Designing a minibinder against an Actinomyces DUF1801 protein

The target is a DUF1801 domain-containing protein from Actinomyces, and the sequence used here may be just one domain of it.

Target sequence: MAQNKTRPTDVPVEDFLATATPRRREESRVLIDLMQGITGEPPVMWGPSIIGFGSYHYRYSSGRQGDAALAAFSPRKARMTIYLPDGCARHADALASLGPDSSTVSCVYVSRLSDIDLDVLNGIVTESVAHMRALPDQSQPAEES

The site combines tyrosine-rich strands (target Y56, Y58, Y60 and Y83), a patch around target V105, and positive charges at target R64, R76 and R79. The binder has 63 residues and three helices.

Starting binder: MKSYLEKLMEQNMKAALKLLKKLKNGDDLTEEEKEILKELIEFMIYFGFDEFAKFIYSEMKKQ

Co-folded model of the target and the binder:
Amino acid sequence: MAQNKTRPTDVPVEDFLATATPRRREESRVLIDLMQGITGEPPVMWGPSIIGFGSYHYRYSSGRQGDAALAAFSPRKARMTIYLPDGCARHADALASLGPDSSTVSCVYVSRLSDIDLDVLNGIVTESVAHMRALPDQSQPAEES
Amino acid sequence: MKSYLEKLMEQNMKAALKLLKKLKNGDDLTEEEKEILKELIEFMIYFGFDEFAKFIYSEMKKQ
């Protein structure tokens, strides 16, 4: 049943990367190594431009539920978008040390990976993934009932 | 009793609504604000609030 359209696609990540600029393709391979290493999960496409790793299940008080990626990024022309499912506020100190970036509630934007400290980014994503995995069921413990 | 993730998604939703409200009041969004709204919509679509994100996208297209 396709009630929720937020599932991985069957588009190979390499087919998507072939359409990116050479810089974004190279930067994407760096982030794939980083996020695959942290999650232990392969890269898969979540929609038209989001490369995601692993998954978590959410169930909201409304009864809405579905799956989303534990770690993800999207190579865009102007900026690389890095998604933090646990929110940027938890990472405020590390983000201040990352380098030139901006952020919203759950997204970090960088212009070039060469401008940021990749060790700091590794720490942010590691902590984010660990936090997400430690959540008991993202909403409530009784998901099957 | 809302989970941490549900509260966080509500924060993303409120950020998107603020920008949508600015559009409905007739204000132009800056290029940065347009990108932020687009990213909030995509985050909500693929990270767990797709029905609301589709509503926001539809309202944005009317602009």

All structures and outcomes here are computed, and none has been measured. Each round makes replacements in the best design so far, called the reference. Residues belong to the binder unless marked as the target's.

Round 1. The replacements are E6M+F47E+G48V. E6 hydrogen-bonds to target S61, F47 rests among target A68, A69, A72, Y83 and P85, and the G48 backbone bonds to target Y60. The variant scores far below the reference and cannot be placed reliably. Burying a carboxylate in a nonpolar pocket is a plausible cause, though the other replacements may share the blame.

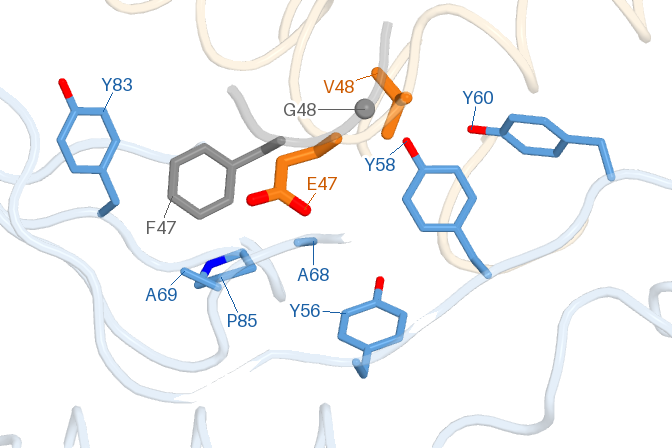
F47E and G48V near target Y60, A68 and Y83, with old side chains gray, new ones orange and target residues blue. In every panel, a dashed line is a polar contact in that particular model; the text follows the consensus of the predictions, so the two can differ.

Round 2. In E42Q+F43Y+D50T, E42 gives up a salt bridge to target R76 and D50 one to target R64, while F43 starts against target Y83 and S106. The design scores level with the reference, which stays. Q42 hydrogen-bonds to target S49 and R76, Y43 bonds to target S106, and T50 only grazes target N4. The new hydrogen bonds may offset the lost charge pairs.

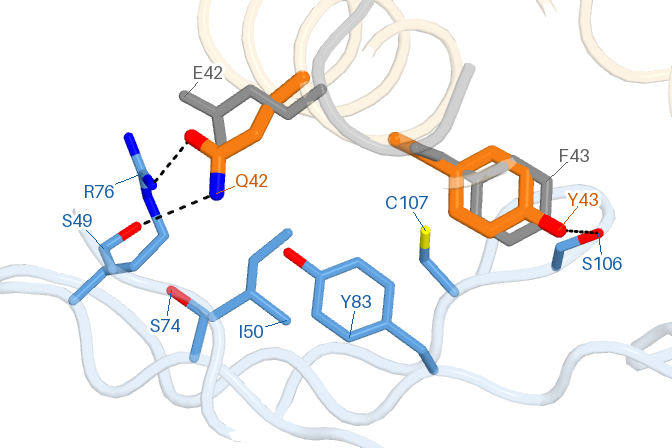
F43Y and E42Q with target S49, R76, Y83 and S106.

Round 3. N12I+E39D+K54E alters N12, which hydrogen-bonds to target S106, E39, which pairs with target R76, and K54, which has no stable partner. The set is predicted to destabilize the complex, and no dependable pose emerges. Isoleucine cannot make the side-chain hydrogen bond, and the shorter aspartate may fall short of the arginine, but neither effect is isolated.

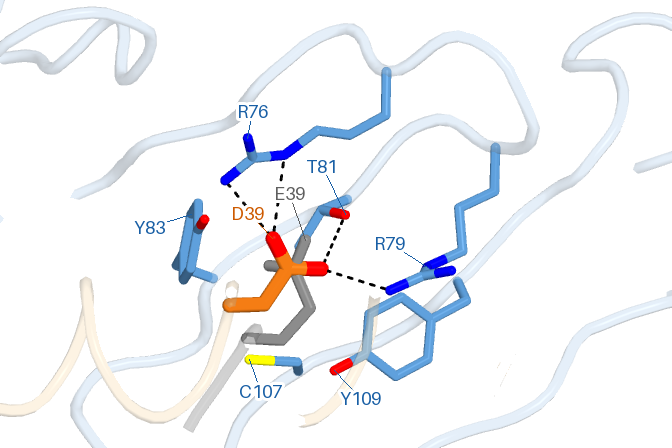
E39D beside target R76, R79 and Y109.

Round 4. F47M stands alone, removing the ring that lies against target A68, A69, A72, Y83 and P85. It scores above the reference and takes its place. M47 contacts target Y58 and A68, and backbone hydrogen bonds form from M47 to target Y58 and from G48 to target R64. Y46 also bonds to the backbone of target A69, although D50 loses its salt bridge. Flexible, nonpolar methionine probably lets this end of helix 2 settle against the strands.

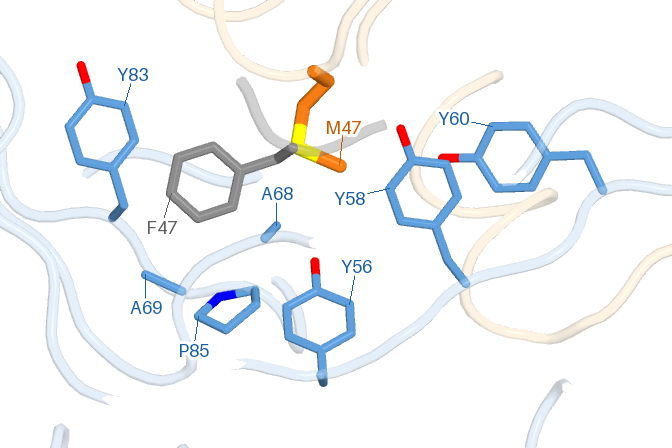
F47M among target Y58, A68, Y83 and P85.

Round 5. E42Q+F43L+G48I changes the salt bridge to target R76, the ring against target Y83, and the glycine bonded to target R64. A large destabilization is predicted, with no trustworthy pose. E42Q was tolerated in round 2, so suspicion falls on the other replacements. Glycine adopts backbone angles that are difficult for branched isoleucine, which may matter in this turn.

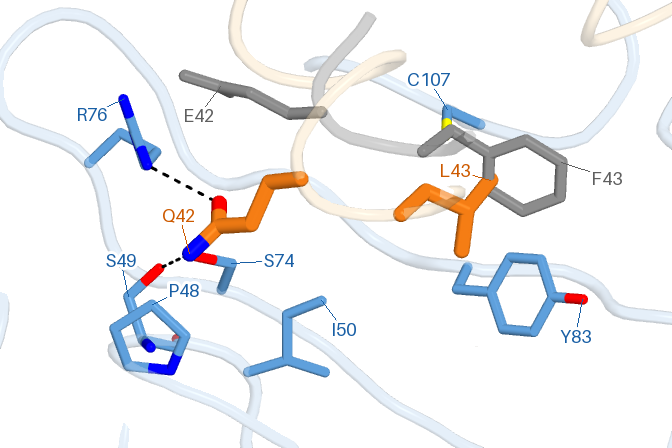
E42Q and F43L near target I50, R76 and Y83.

Round 6. Next comes M1N+N12F+F43T. M1 brushes target S61, N12 meets target V105 and S106, and F43 lies against target Y83 and S106. The result scores below the reference. The binder shifts, N1 and F12 find no lasting partners, and T43 keeps only target Y83. Y4 also loses its hydrogen bond to target D86. A smaller residue at 43 or a bulkier one at 12 could have unseated the helices.

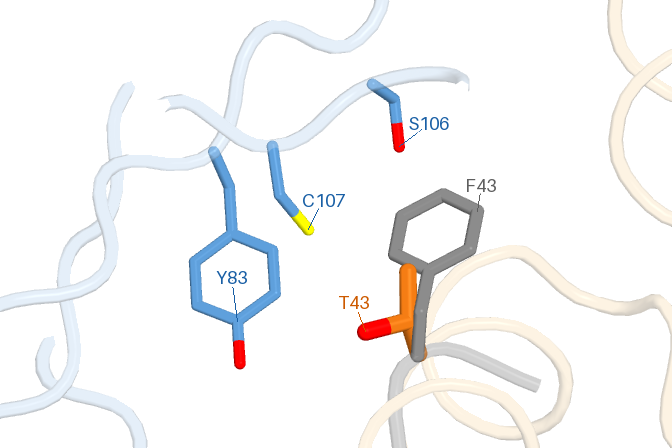
F43T with target Y83, S106 and C107.

Round 7. L5T+N12T replaces L5, which sits against target Y56, M132 and L135, and N12, the partner of target V105 and S106. The pair is predicted to stabilize the complex and is carried forward. T5 contacts target Y58 and hydrogen-bonds to target Q138, while T12 hardly reaches target V105. Nearby, S3 bonds to the backbone of target R59 and Y4 meets target H131. Smaller side chains may seat helix 1 better, though the credit cannot be divided.

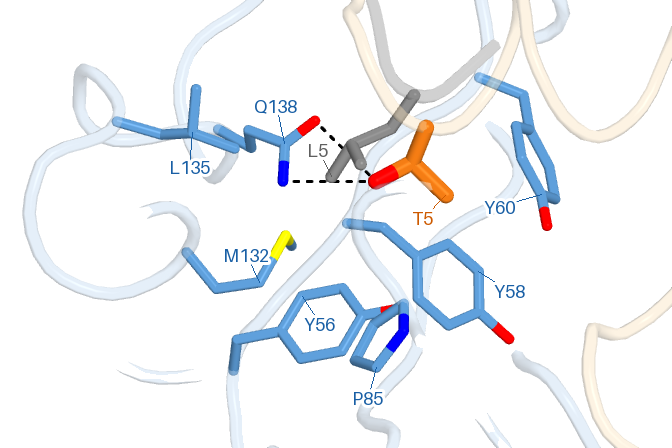
L5T among target Y56, Y58, M132 and Q138.

Round 8. T5F+Q11V+T12Y involves T5, bonded to target Q138, and Q11 and T12, both beside target V105. This design falls far below the reference, and its position on the target is uncertain. Large rings at 5 and 12 may crowd helix 1, and phenylalanine lacks threonine's hydrogen-bonding hydroxyl.

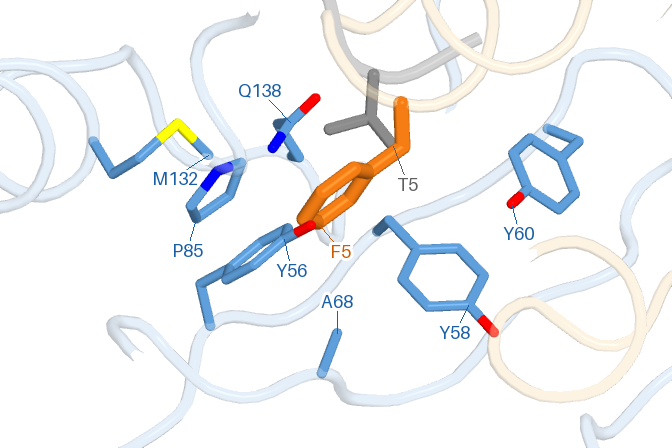
T5F laid onto the earlier design's pose, near target Y58, M132 and Q138.

Round 9. In E31D+I36T+F49R, E31 has no steady partner, I36 skims target R79, T104 and Y109, and F49 leans on target Y60. The combination scores above the reference and succeeds it. T36 hydrogen-bonds to target R79, E35 moves against target A78 and R79, and R49 retains target Y60. D31 makes no lasting contact. A hydroxyl plausibly suits the neighboring arginine better than a hydrocarbon does, but it is not tested alone.

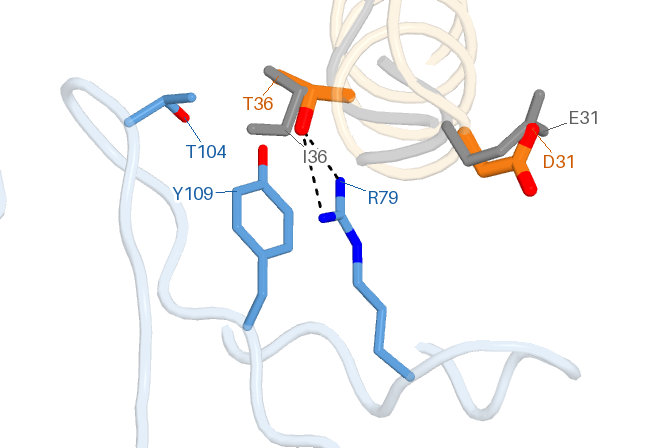
I36T and E31D with target R79, T104 and Y109.

Round 10. T36D+Y46F+G48V alters T36, bonded to target R79, and G48, bonded to target R64. Y46 nestles among target T6, W46, I50 and A68 and bonds to the backbone of target A69. The set is predicted to destabilize the complex severely, leaving no credible pose. Phenylalanine drops the tyrosine hydroxyl, and a branched residue again occupies the turn at 48. Either could be costly, as could the new charge at 36.

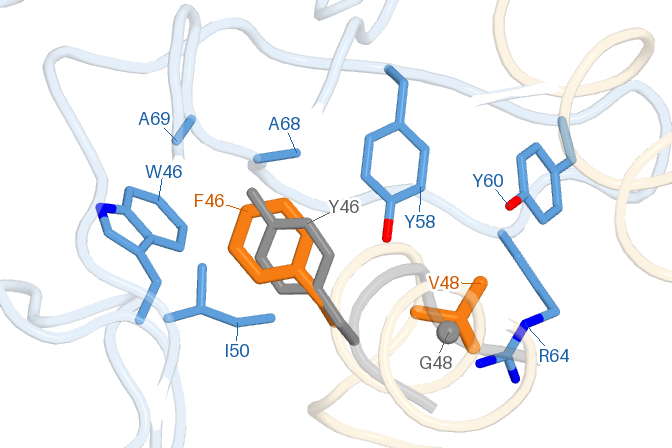
Y46F and G48V near target W46, I50, R64 and A69.

Round 11. E35N+M47S replaces E35, which lies along target A78 and R79, and M47, which contacts target Y58 and A68. The variant scores far below the reference. N35 scarcely reaches its partners, and S47 keeps only a backbone bond to target Y60. S3 and T5 lose contacts too, and R49 comes near the like charge of target R64. Serine is probably too small and polar to fill methionine's space.

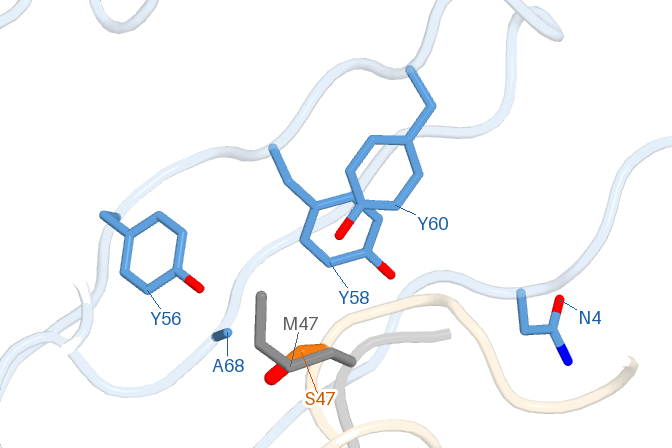
M47S beside target Y58, Y60 and A68.

Round 12. Y4S+M47R exchanges Y4, which touches target D86, H131 and L135, along with the methionine against target Y58 and A68. The prediction is a less stable complex. S4 holds no steady contact, and S3 and T5 lose hydrogen bonds. R47 bonds to target Y56 and Y60 but leaves target A68. These polar contacts apparently cannot make up for the missing ring and methionine.

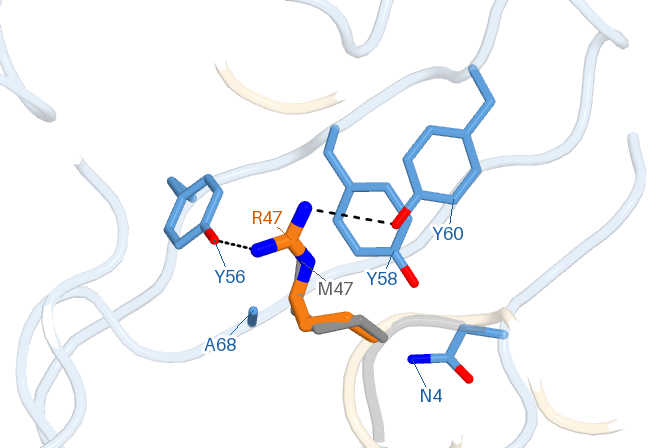
M47R with target Y56, Y58, Y60 and A68.

Round 13. Y4L+E6I+M47Q changes the ring at target D86 and H131, the glutamate bonded to target S61, and the methionine at target Y58 and A68. It scores far below the reference, with no reliable placement. Helix 1 loses hydrogen-bonding side chains just as position 47 turns polar, so several anchors may weaken together.

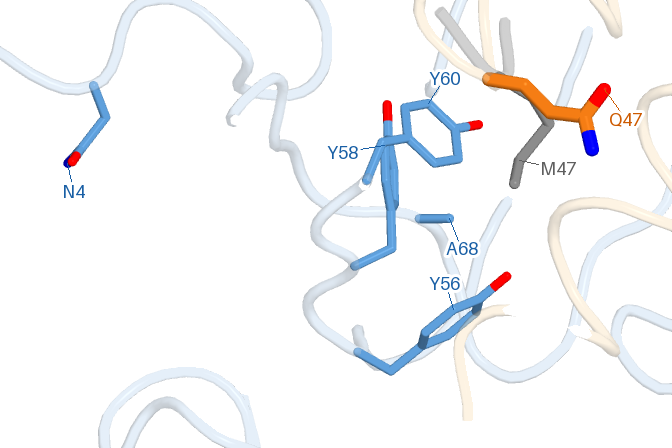
M47Q near target Y56, Y58 and A68.

Round 14. F55Y adds a hydroxyl to a helix 3 residue that has no regular contact with the target. Predicted stability is essentially unchanged, and the reference stays. Y55 also lies away from the interface, which likely explains the indifference.

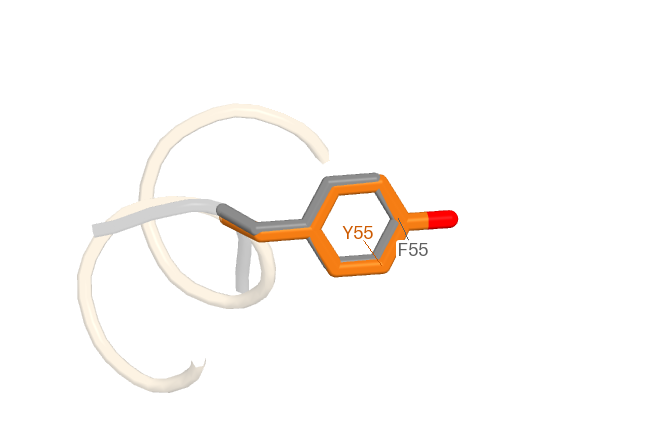
F55Y, with no target residue close enough to be drawn.

Round 15. Q11K replaces a glutamine resting against target V105. The variant scores about even with the reference and is not kept. K11 makes the same contact, suggesting that the side chain's carbon stem matters more than its tip.

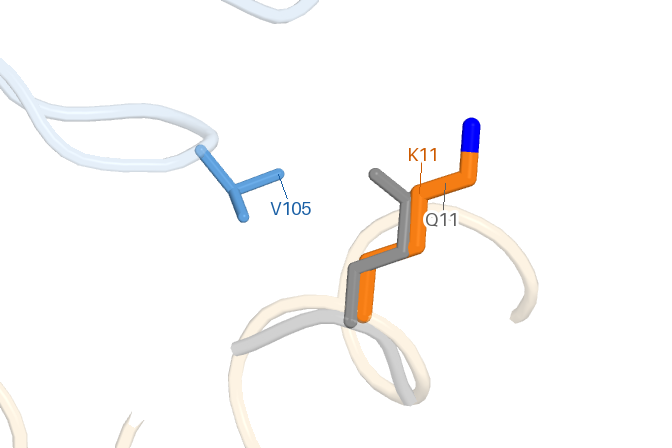
Q11K next to target V105.

Round 16. In M1G+A15Y+L40F, neither M1 nor A15 has a steady partner, while L40 touches target T104. Together they are predicted to stabilize the complex, giving a new reference. Y15 and F40 both contact target T104, and G1 makes a backbone hydrogen bond with target E143. E42 gains a bond to target S49 and D50 a salt bridge to target K5, while F43 leaves target S106 and C107. The rings may cover the area around target T104 more fully, though no replacement is isolated.

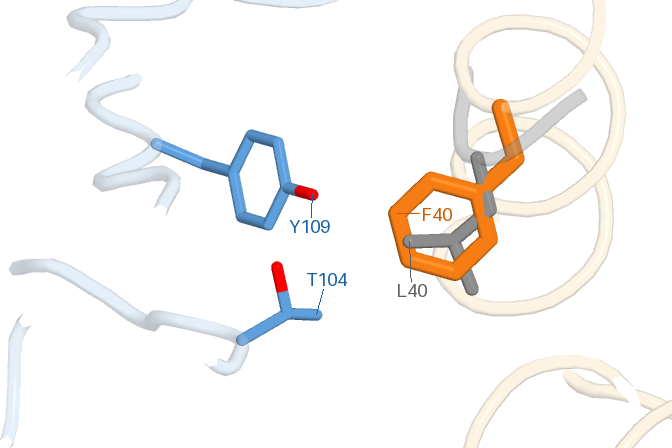
L40F with target T104 and Y109.

Round 17. E32N+F55Y pairs the non-contacting F55 with E32, which forms a salt bridge to target R79 and a hydrogen bond to target S102. The design scores on a par with the reference, which is retained. N32 keeps just a backbone bond to target R79, and Y55 again has no partner. This salt bridge seems dispensable, perhaps because other helix 2 residues also engage that arginine.

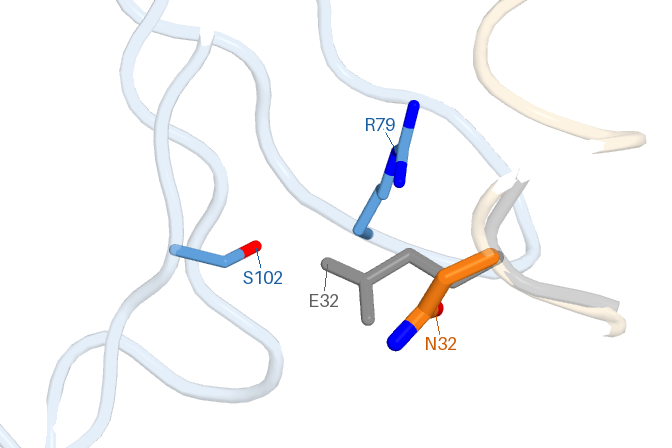
E32N beside target R79 and S102.

Round 18. E32A+M47Q removes the glutamate at target R79 and S102 and the methionine against target Y58 and A68. A sharp loss of stability is predicted. A32 only grazes target R79, while Q47 hydrogen-bonds to target Y56 and keeps its backbone bonds but loses the nonpolar contacts. Since round 17 tolerated losing the charge at 32, glutamine is the likelier cause, although alanine may contribute.

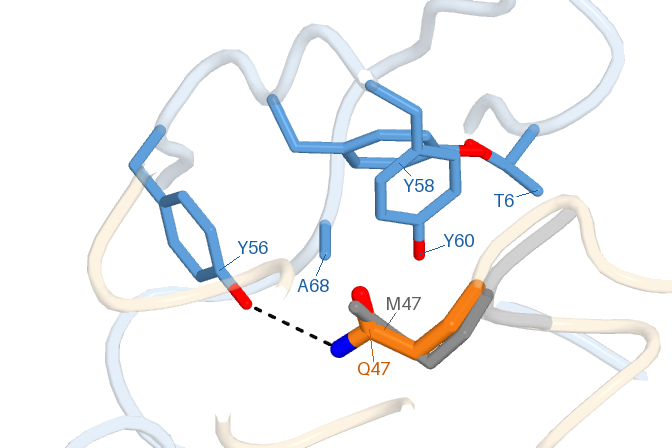
M47Q among target Y56, Y58, Y60 and A68.

The best design is the reference from round 16, carrying M1G+L5T+N12T+A15Y+E31D+I36T+L40F+F47M+F49R. It scores far above the start, and its interface is predicted with confidence.

Final binder: GKSYTEKLMEQTMKYALKLLKKLKNGDDLTDEEKETLKEFIEFMIYMGRDEFAKFIYSEMKKQ

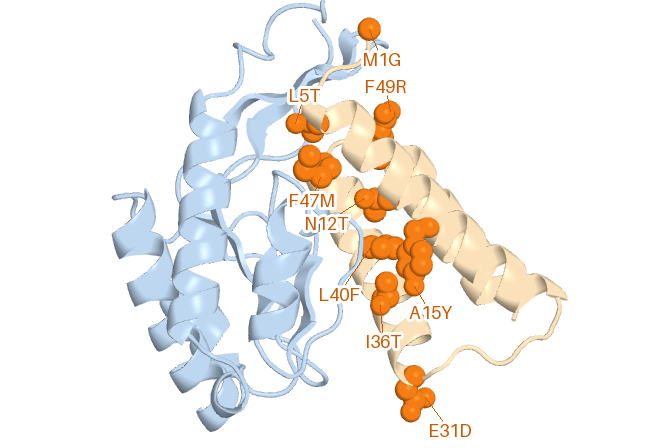
The final complex, with the target pale blue, the binder pale orange and side chains that differ from the start as orange spheres.

The predictions favor a flexible, nonpolar side chain at position 47, against target Y58 and A68. Methionine there is the only improvement shown by a single replacement. Beside it, they favor tyrosine at 46, reaching the backbone of target A69, glycine at 48, and an aromatic ring at 43 against target Y83.

On helix 1, the favored pattern is tyrosine at 4 for target D86 and H131, threonine at 5 for target Q138, glutamate at 6 for target S61, and a small residue at 12. Rings at 15 and 40 suit target T104. Target R76 and R79 are met by polar or acidic partners, including T36, E39 and E42. Positions 11 and 55 tolerate the conservative replacements tried, and asparagine serves at 32.

The predictions argue against polar or charged residues at 47, branched residues at 48, large rings at 5 or 12, and loss of the rings at 4 and 43. Each of these warnings comes from combined replacements, so they describe recurring patterns or suspects whose individual costs remain unknown.